The target is a histidine kinase from Spirochaetota, possibly a single domain of it.

Target sequence: MHYTICDVVLDLVHNSIEADATLVELSLIEEDDTLIVIIKDNGKGMSKETLERVKDPFYTNGEKHKARKVGLGIPFLVQLAGQVQGTWNIESSQGIGTTVSFSLPKQHIDLPPVGDIPSCLLSAFCFSEHADIVVHRFRDGTQIYSVKRSELADAVGDLSDVQALLLAKQYLESLET

Starting minibinder sequence: SERRRRLERLARESKREADILKDMYMEAVENMDPDDEDDRRYAKYLLTRFKVEANLYIGYGQLLAQ

Structure prediction before any mutation:
Amino acid sequence: MHYTICDVVLDLVHNSIEADATLVELSLIEEDDTLIVIIKDNGKGMSKETLERVKDPFYTNGEKHKARKVGLGIPFLVQLAGQVQGTWNIESSQGIGTTVSFSLPKQHIDLPPVGDIPSCLLSAFCFSEHADIVVHRFRDGTQIYSVKRSELADAVGDLSDVQALLLAKQYLESLET
Amino acid sequence: SERRRRLERLARESKREADILKDMYMEAVENMDPDDEDDRRYAKYLLTRFKVEANLYIGYGQLLAQ
């Protein structure tokens, strides 16, 4: 089955939640030739040793790591960026948090589709009831919208409820038109 | 109508994604090492994504029935 850039985003946001973040900031930045994604969290962070391991595909491939069979974010990102000659970076400090960023060329023939952004954001919002997630969407230097999970849930209700979830999806769709 | 065609497309897309996630979840559970916390976390991740798509599918169906 195919995968999308949104699948990579969801894997990375989920990593932030698993790192006990209480705030995740997701920036989706679309430029003329480039798609840029930045995911910043205030979770546990990584030690210098762990950070070096996750940046090295040989170490990731040699450990008991589920990267090749499952989308675990970082290994998937590294493979994608390599395939399309994009870039990626990870900055992390133990006790402070982690920032993962990547930049992909939009015109590359092997670039997977972006996916359905409203569904992606909605899934991300459902990963945790306690963490807040703030989404900033940019196109050519202009912020098109900003959405905070907590404010959306206050407006539509608990996202585990089908009617609230549907309203949230319709709202996010309206922001993308 | 254009609204109805759009809802039908959205419903099909959510159903398709839900089916894919269901299959991935069942495989993750079948291959789970019960002592591996990462395996359990991955299964939970897939289940959460599945629930979102399944609930969207149900919601679109309710709108189409009106």

Every structure here, and every gain, loss or lack of change in binding, is computed rather than measured.

## Variant 1

What happens when D39L and L63R are made in the starting binder's second helix?

Prediction: Binding is reduced. Neither D39 nor L39 holds a lasting target contact, and R63 rests against the target's L166 just as L63 does. The contacts do not explain the loss, and the starting design remains the current lead.

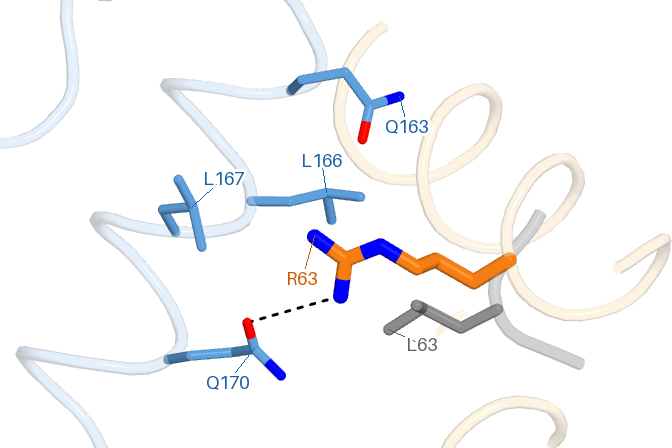
L63R near target Q163, L166, L167 and Q170, with the old side chain gray, the new one orange and target residues blue. Each close-up shows one of several predicted models, with close polar atoms joined by dashes; the text goes by what most predictions agree on, which may be fewer bonds.

## Variant 2

How does the binder fare with E8M in its first helix and R41K in its second?

Prediction: Binding is improved. Position 8 makes no consistent target contact either way, while K41 keeps the positive charge, packing and salt bridge that pair R41 with target E18. Elsewhere, binder D36 gains a hydrogen bond to target H65, Y42 meets target L72, and Y45 bonds to the backbone of target D11, although V52 loses target L122. These shifts may help, but neither edit can be credited alone. Both enter the current lead.

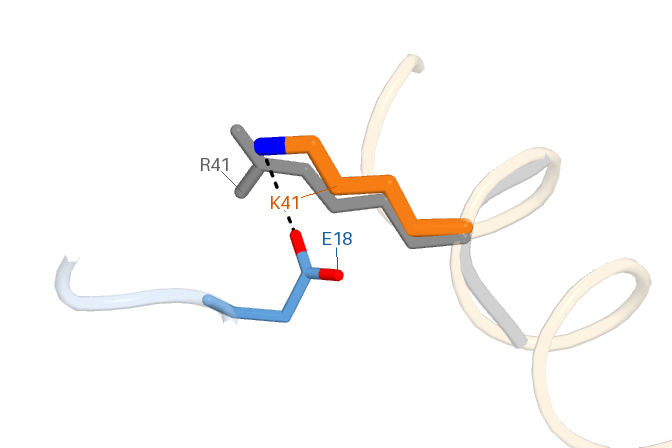
R41K beside target E18.

## Variant 3

What follows from Y45E and L56R, both in the second helix?

Prediction: Binding is greatly reduced, and the binder cannot be placed reliably on the target. In the current lead, Y45 nestles among target L10, D11, H14, L72 and F127 and hydrogen-bonds to D11, while L56 lies against target L122, L165 and K169. The edits plausibly remove hydrophobic packing and bring like charges together, E45 near D11 and R56 near K169. Either or both could be responsible, and neither is kept.

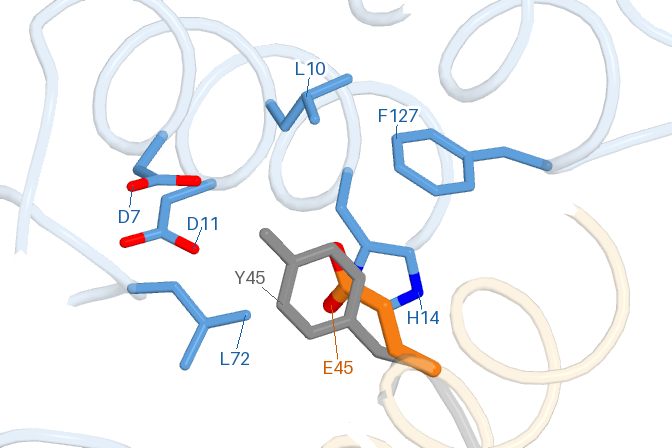
Y45E laid onto the earlier design's pose, with target D7, L10, D11, H14, L72 and F127.

## Variant 4

What is the effect of E27D in the first helix?

Prediction: Binding is essentially unchanged. The side chain shortens but keeps its charge, and neither form engages the target steadily. The current lead retains E27.

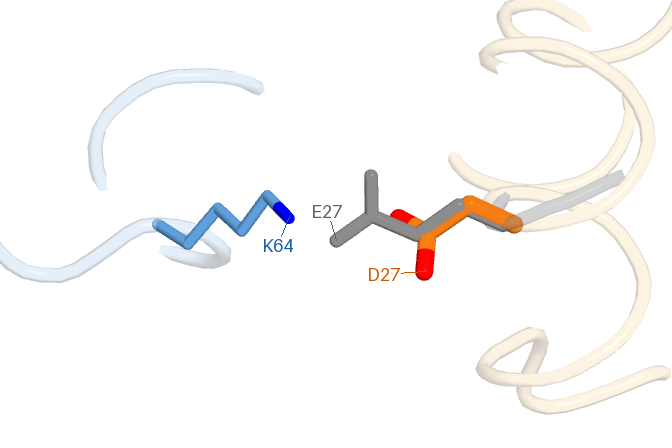
E27D with target K64.

## Variant 5

How do Y42D and N55I in the second helix affect the design?

Prediction: Binding drops sharply. Binder Y42 leans on target R68 and L72, whereas D42 offers only a salt bridge to R68. I55 keeps N55's contact with target V162 and adds L165. Meanwhile, binder D39 loses its salt bridge to R68, and Y45 loses both L72 and its bond to the D11 backbone. The disturbance around Y45 may matter, but the edits' effects cannot be separated. Both are discarded.

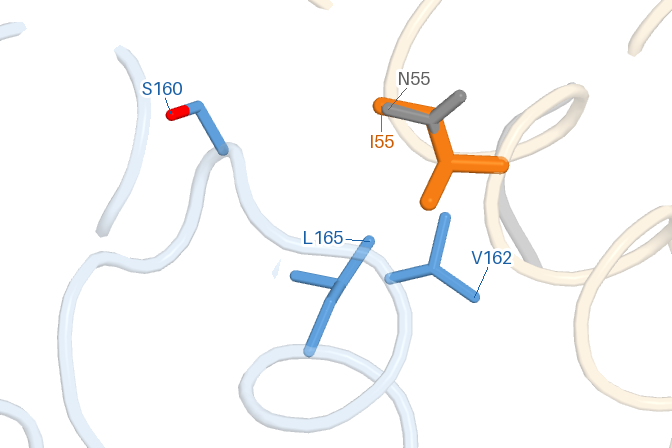
N55I with target S160, V162 and L165.

## Variant 6

What comes of T48I and Q62M in the second helix?

Prediction: The pair improves binding. I48 occupies T48's place against target C126 and F127, a nonpolar patch that should suit isoleucine better than threonine. M62 gives up Q62's hydrogen bond to target Q163 and only grazes V162 and Q163. Binder D36 also loses target H65, and D39 and Y42 lose target R68. Better hydrophobic packing is a plausible explanation, though neither edit is tested alone. This variant becomes the current lead.

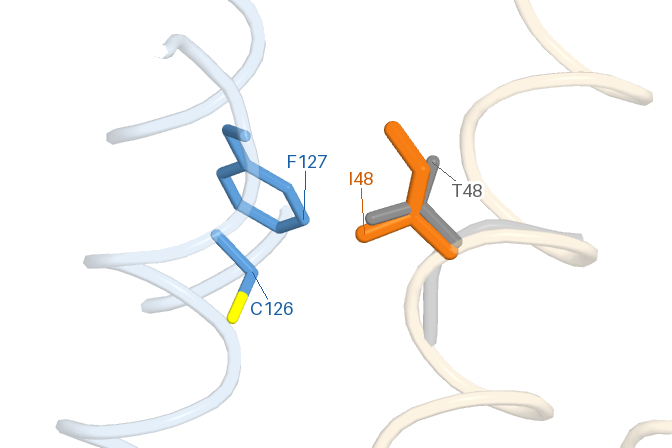
T48I beside target C126 and F127.

## Variant 7

What does V52S do in the middle of the second helix?

Prediction: Binding is strongly impaired. Binder V52 fits among target L122, S123, C126 and L165, but the smaller, polar serine reaches only C126. Binder R49 also slips away from target L10 and F127. Contacts regained by D39 and Y42 around target R68 and L72 do not compensate, suggesting that this pocket needs a nonpolar side chain to fill it. V52 stays.

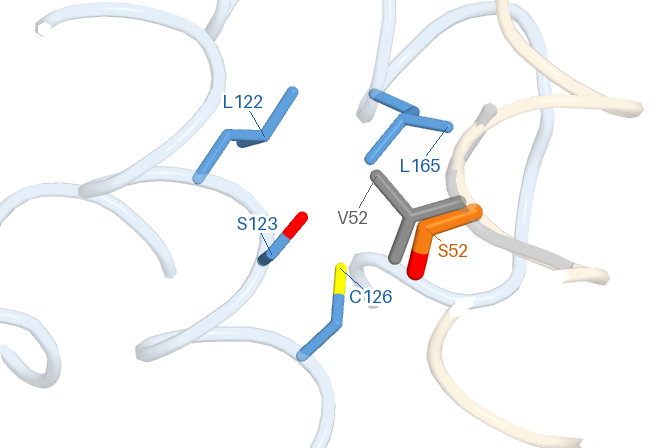
V52S with target L122, S123, C126 and L165.

## Variant 8

How does the design respond to R6N in the first helix and D36E in the connecting loop?

Prediction: Binding stays about the same. The salt bridges from binder R6 to target E173 and from binder D36 to target K66 both disappear, with nothing lasting in their place. These charge pairs therefore seem dispensable. The current lead stands.

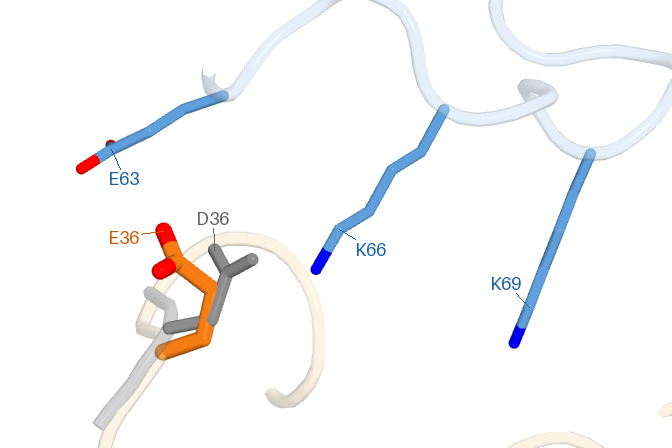
D36E with target E63, K66 and K69.

## Variant 9

What results from combining E53D and L63R in the second helix?

Prediction: There is no appreciable change in binding. D53 loses E53's faint contact with target S119, R63 preserves the contact with target L166, and binder D39 and Y42 regain contacts around target R68 and L72. Tolerance of L63R here casts suspicion on D39L in variant 1, although the backgrounds differ. Neither edit is adopted.

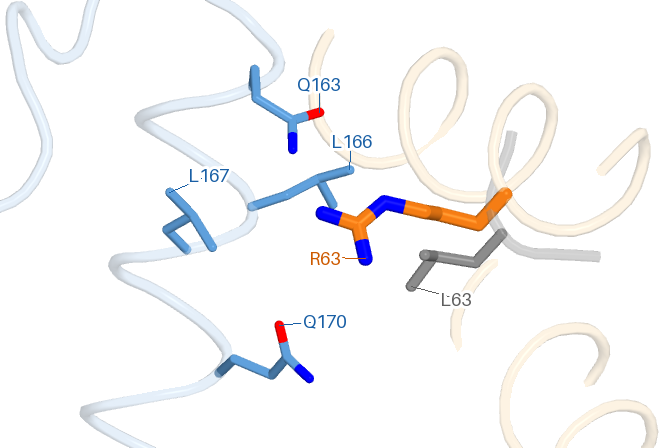
L63R with target Q163, L166, L167 and Q170.

## Variant 10

What happens with I58V, toward the end of the second helix?

Prediction: Binding is effectively unchanged. Both branched, nonpolar side chains touch target V162, so isoleucine's extra carbon appears to add little. The current lead keeps I58.

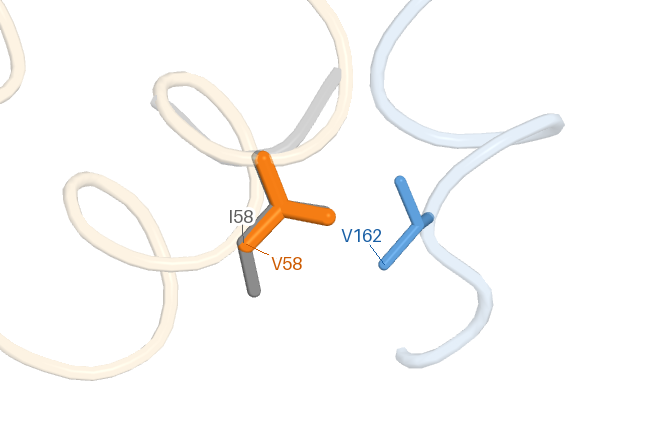
I58V beside target V162.

## Variant 11

How does the binder fare with E17A in the first helix and R49K in the second?

Prediction: These edits impair binding. Neither E17 nor A17 has a stable target contact. K49 still lies along target L10 and F127 but lacks R49's salt bridge to target D7, perhaps because lysine is shorter and has fewer hydrogen-bonding options. That loss is the likelier cause, though it is not isolated. Binder Y42 and Y45 regain target L72, and Y45 its bond to the D11 backbone, without rescuing the variant. Both edits are dropped.

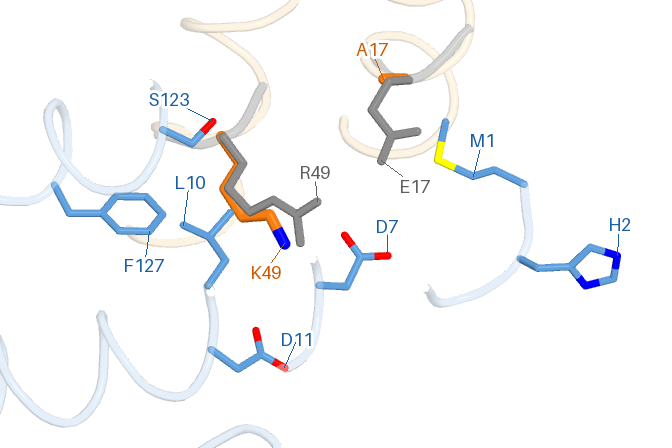
R49K and E17A with target M1, H2, D7, L10, D11, S123 and F127.

## Variant 12

What is the effect of E17R in the first helix?

Prediction: Binding is improved. Where E17 has no regular partner, R17 rests against target D116, forms a salt bridge with it and hydrogen-bonds to target S119. These gains appear to outweigh its closeness to the target's positive K169. Binder Y42 and Y45 recover the same contacts as in variant 11, while L56 loses target L122. E17R joins the current lead.

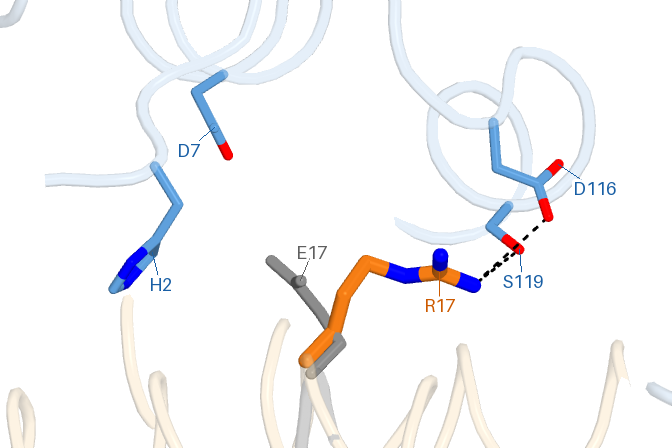
E17R with target H2, D7, D116 and S119.

## Variant 13

What follows from E53D and L56I in the second helix?

Prediction: Binding holds about level. Binder E53 brushes target S119 and S123, and D53 only S119. I56 retains L56's contacts with target L165 and K169 and adds S119, while binder R17 is no longer close to K169. Position 56 seems to accept either nonpolar shape. The current lead stays as it is.

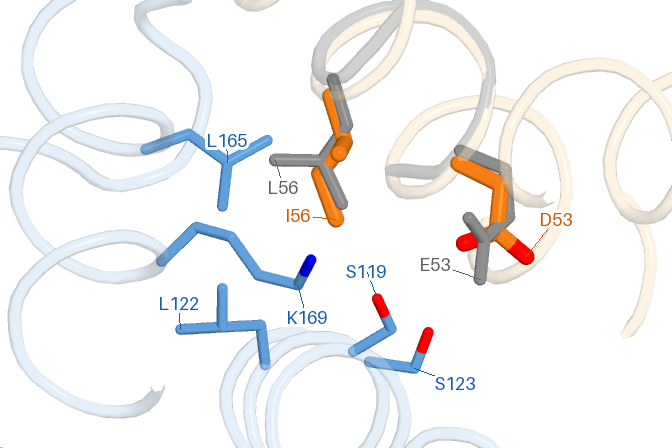
L56I and E53D with target S119, L122, S123, L165 and K169.

## Variant 14

What do D38N and L63E do at opposite ends of the second helix?

Prediction: Binding is much the same. Uncharged N38 gives up D38's salt bridge to target K69, and E63 still touches target L166. Leucine, arginine and glutamate all make this contact, probably through the nonpolar parts of their side chains. Neither edit is carried forward.

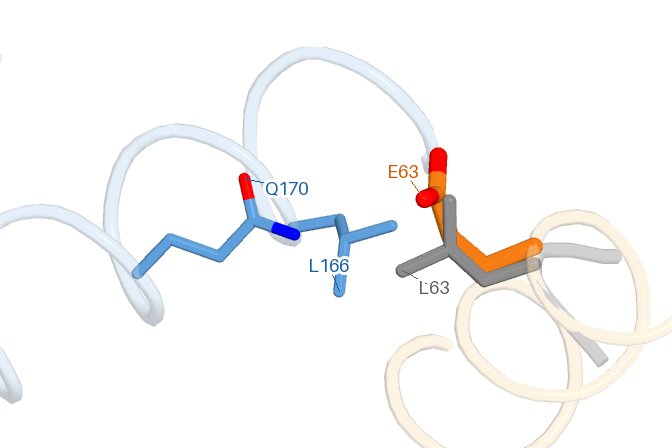
L63E with target L166 and Q170.

## Variant 15

How does Y42W in the second helix affect the design?

Prediction: Binding shows little change. The larger W42 lacks Y42's contacts with target R68 and L72, while binder I20 picks up target M1. Losing the Y42 contacts is thus probably not enough to explain variant 5. The current lead retains Y42.

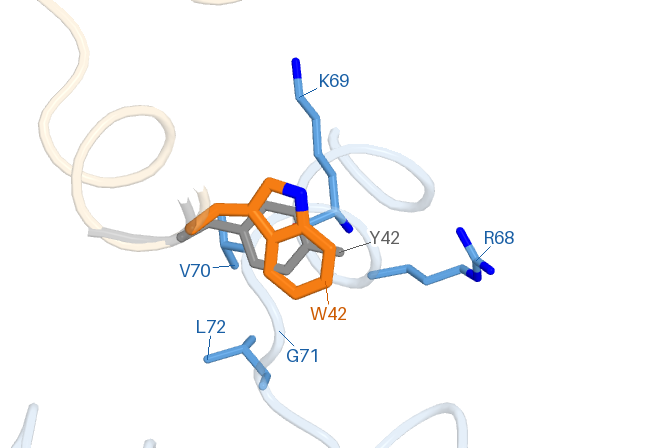
Y42W with target R68, K69, V70, G71 and L72.

## The final design

The best design is variant 12, carrying E8M, E17R, R41K, T48I and Q62M. Its interface is modelled with confidence, and its predicted binding is far better than the starting design's.

Final sequence: SERRRRLMRLARESKRRADILKDMYMEAVENMDPDDEDDRKYAKYLLIRFKVEANLYIGYGMLLAQ

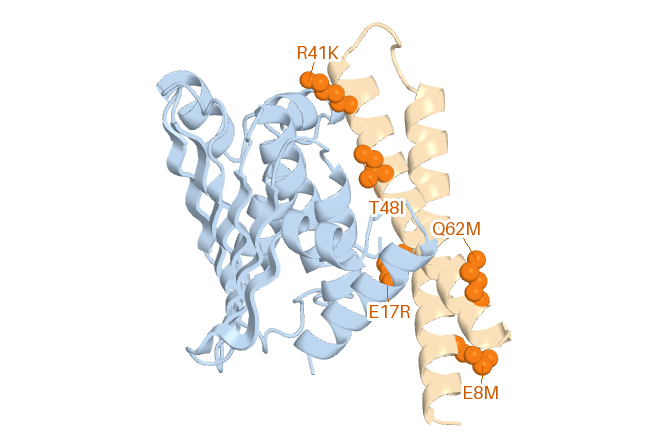
The final complex, with the target pale blue, the binder pale orange and side chains that differ from the start as orange spheres.

## What the predictions favor

The predictions favor a largely nonpolar face on the binder's second helix. The clearest case is V52, filling the pocket formed by target L122, S123, C126 and L165. Paired edits also support isoleucine at 48 against target C126 and F127, leucine or isoleucine at 56 against target L165 and K169, and tyrosine at 45, which combines ring packing with hydrogen bonds to target D11.

Around this core, positive binder residues suit the target's acidic ones: R17 for D116, probably R49 for D7, and K41 for E18. Binder positions 27, 58 and 63 tolerate the replacements tried, and the salt bridges from 6, 36 and 38 appear optional.

The predictions argue most directly against a small polar residue at binder position 52. They also disfavor the pairs Y45E with L56R, Y42D with N55I, E17A with R49K, and D39L with L63R, although the blame within each remains uncertain.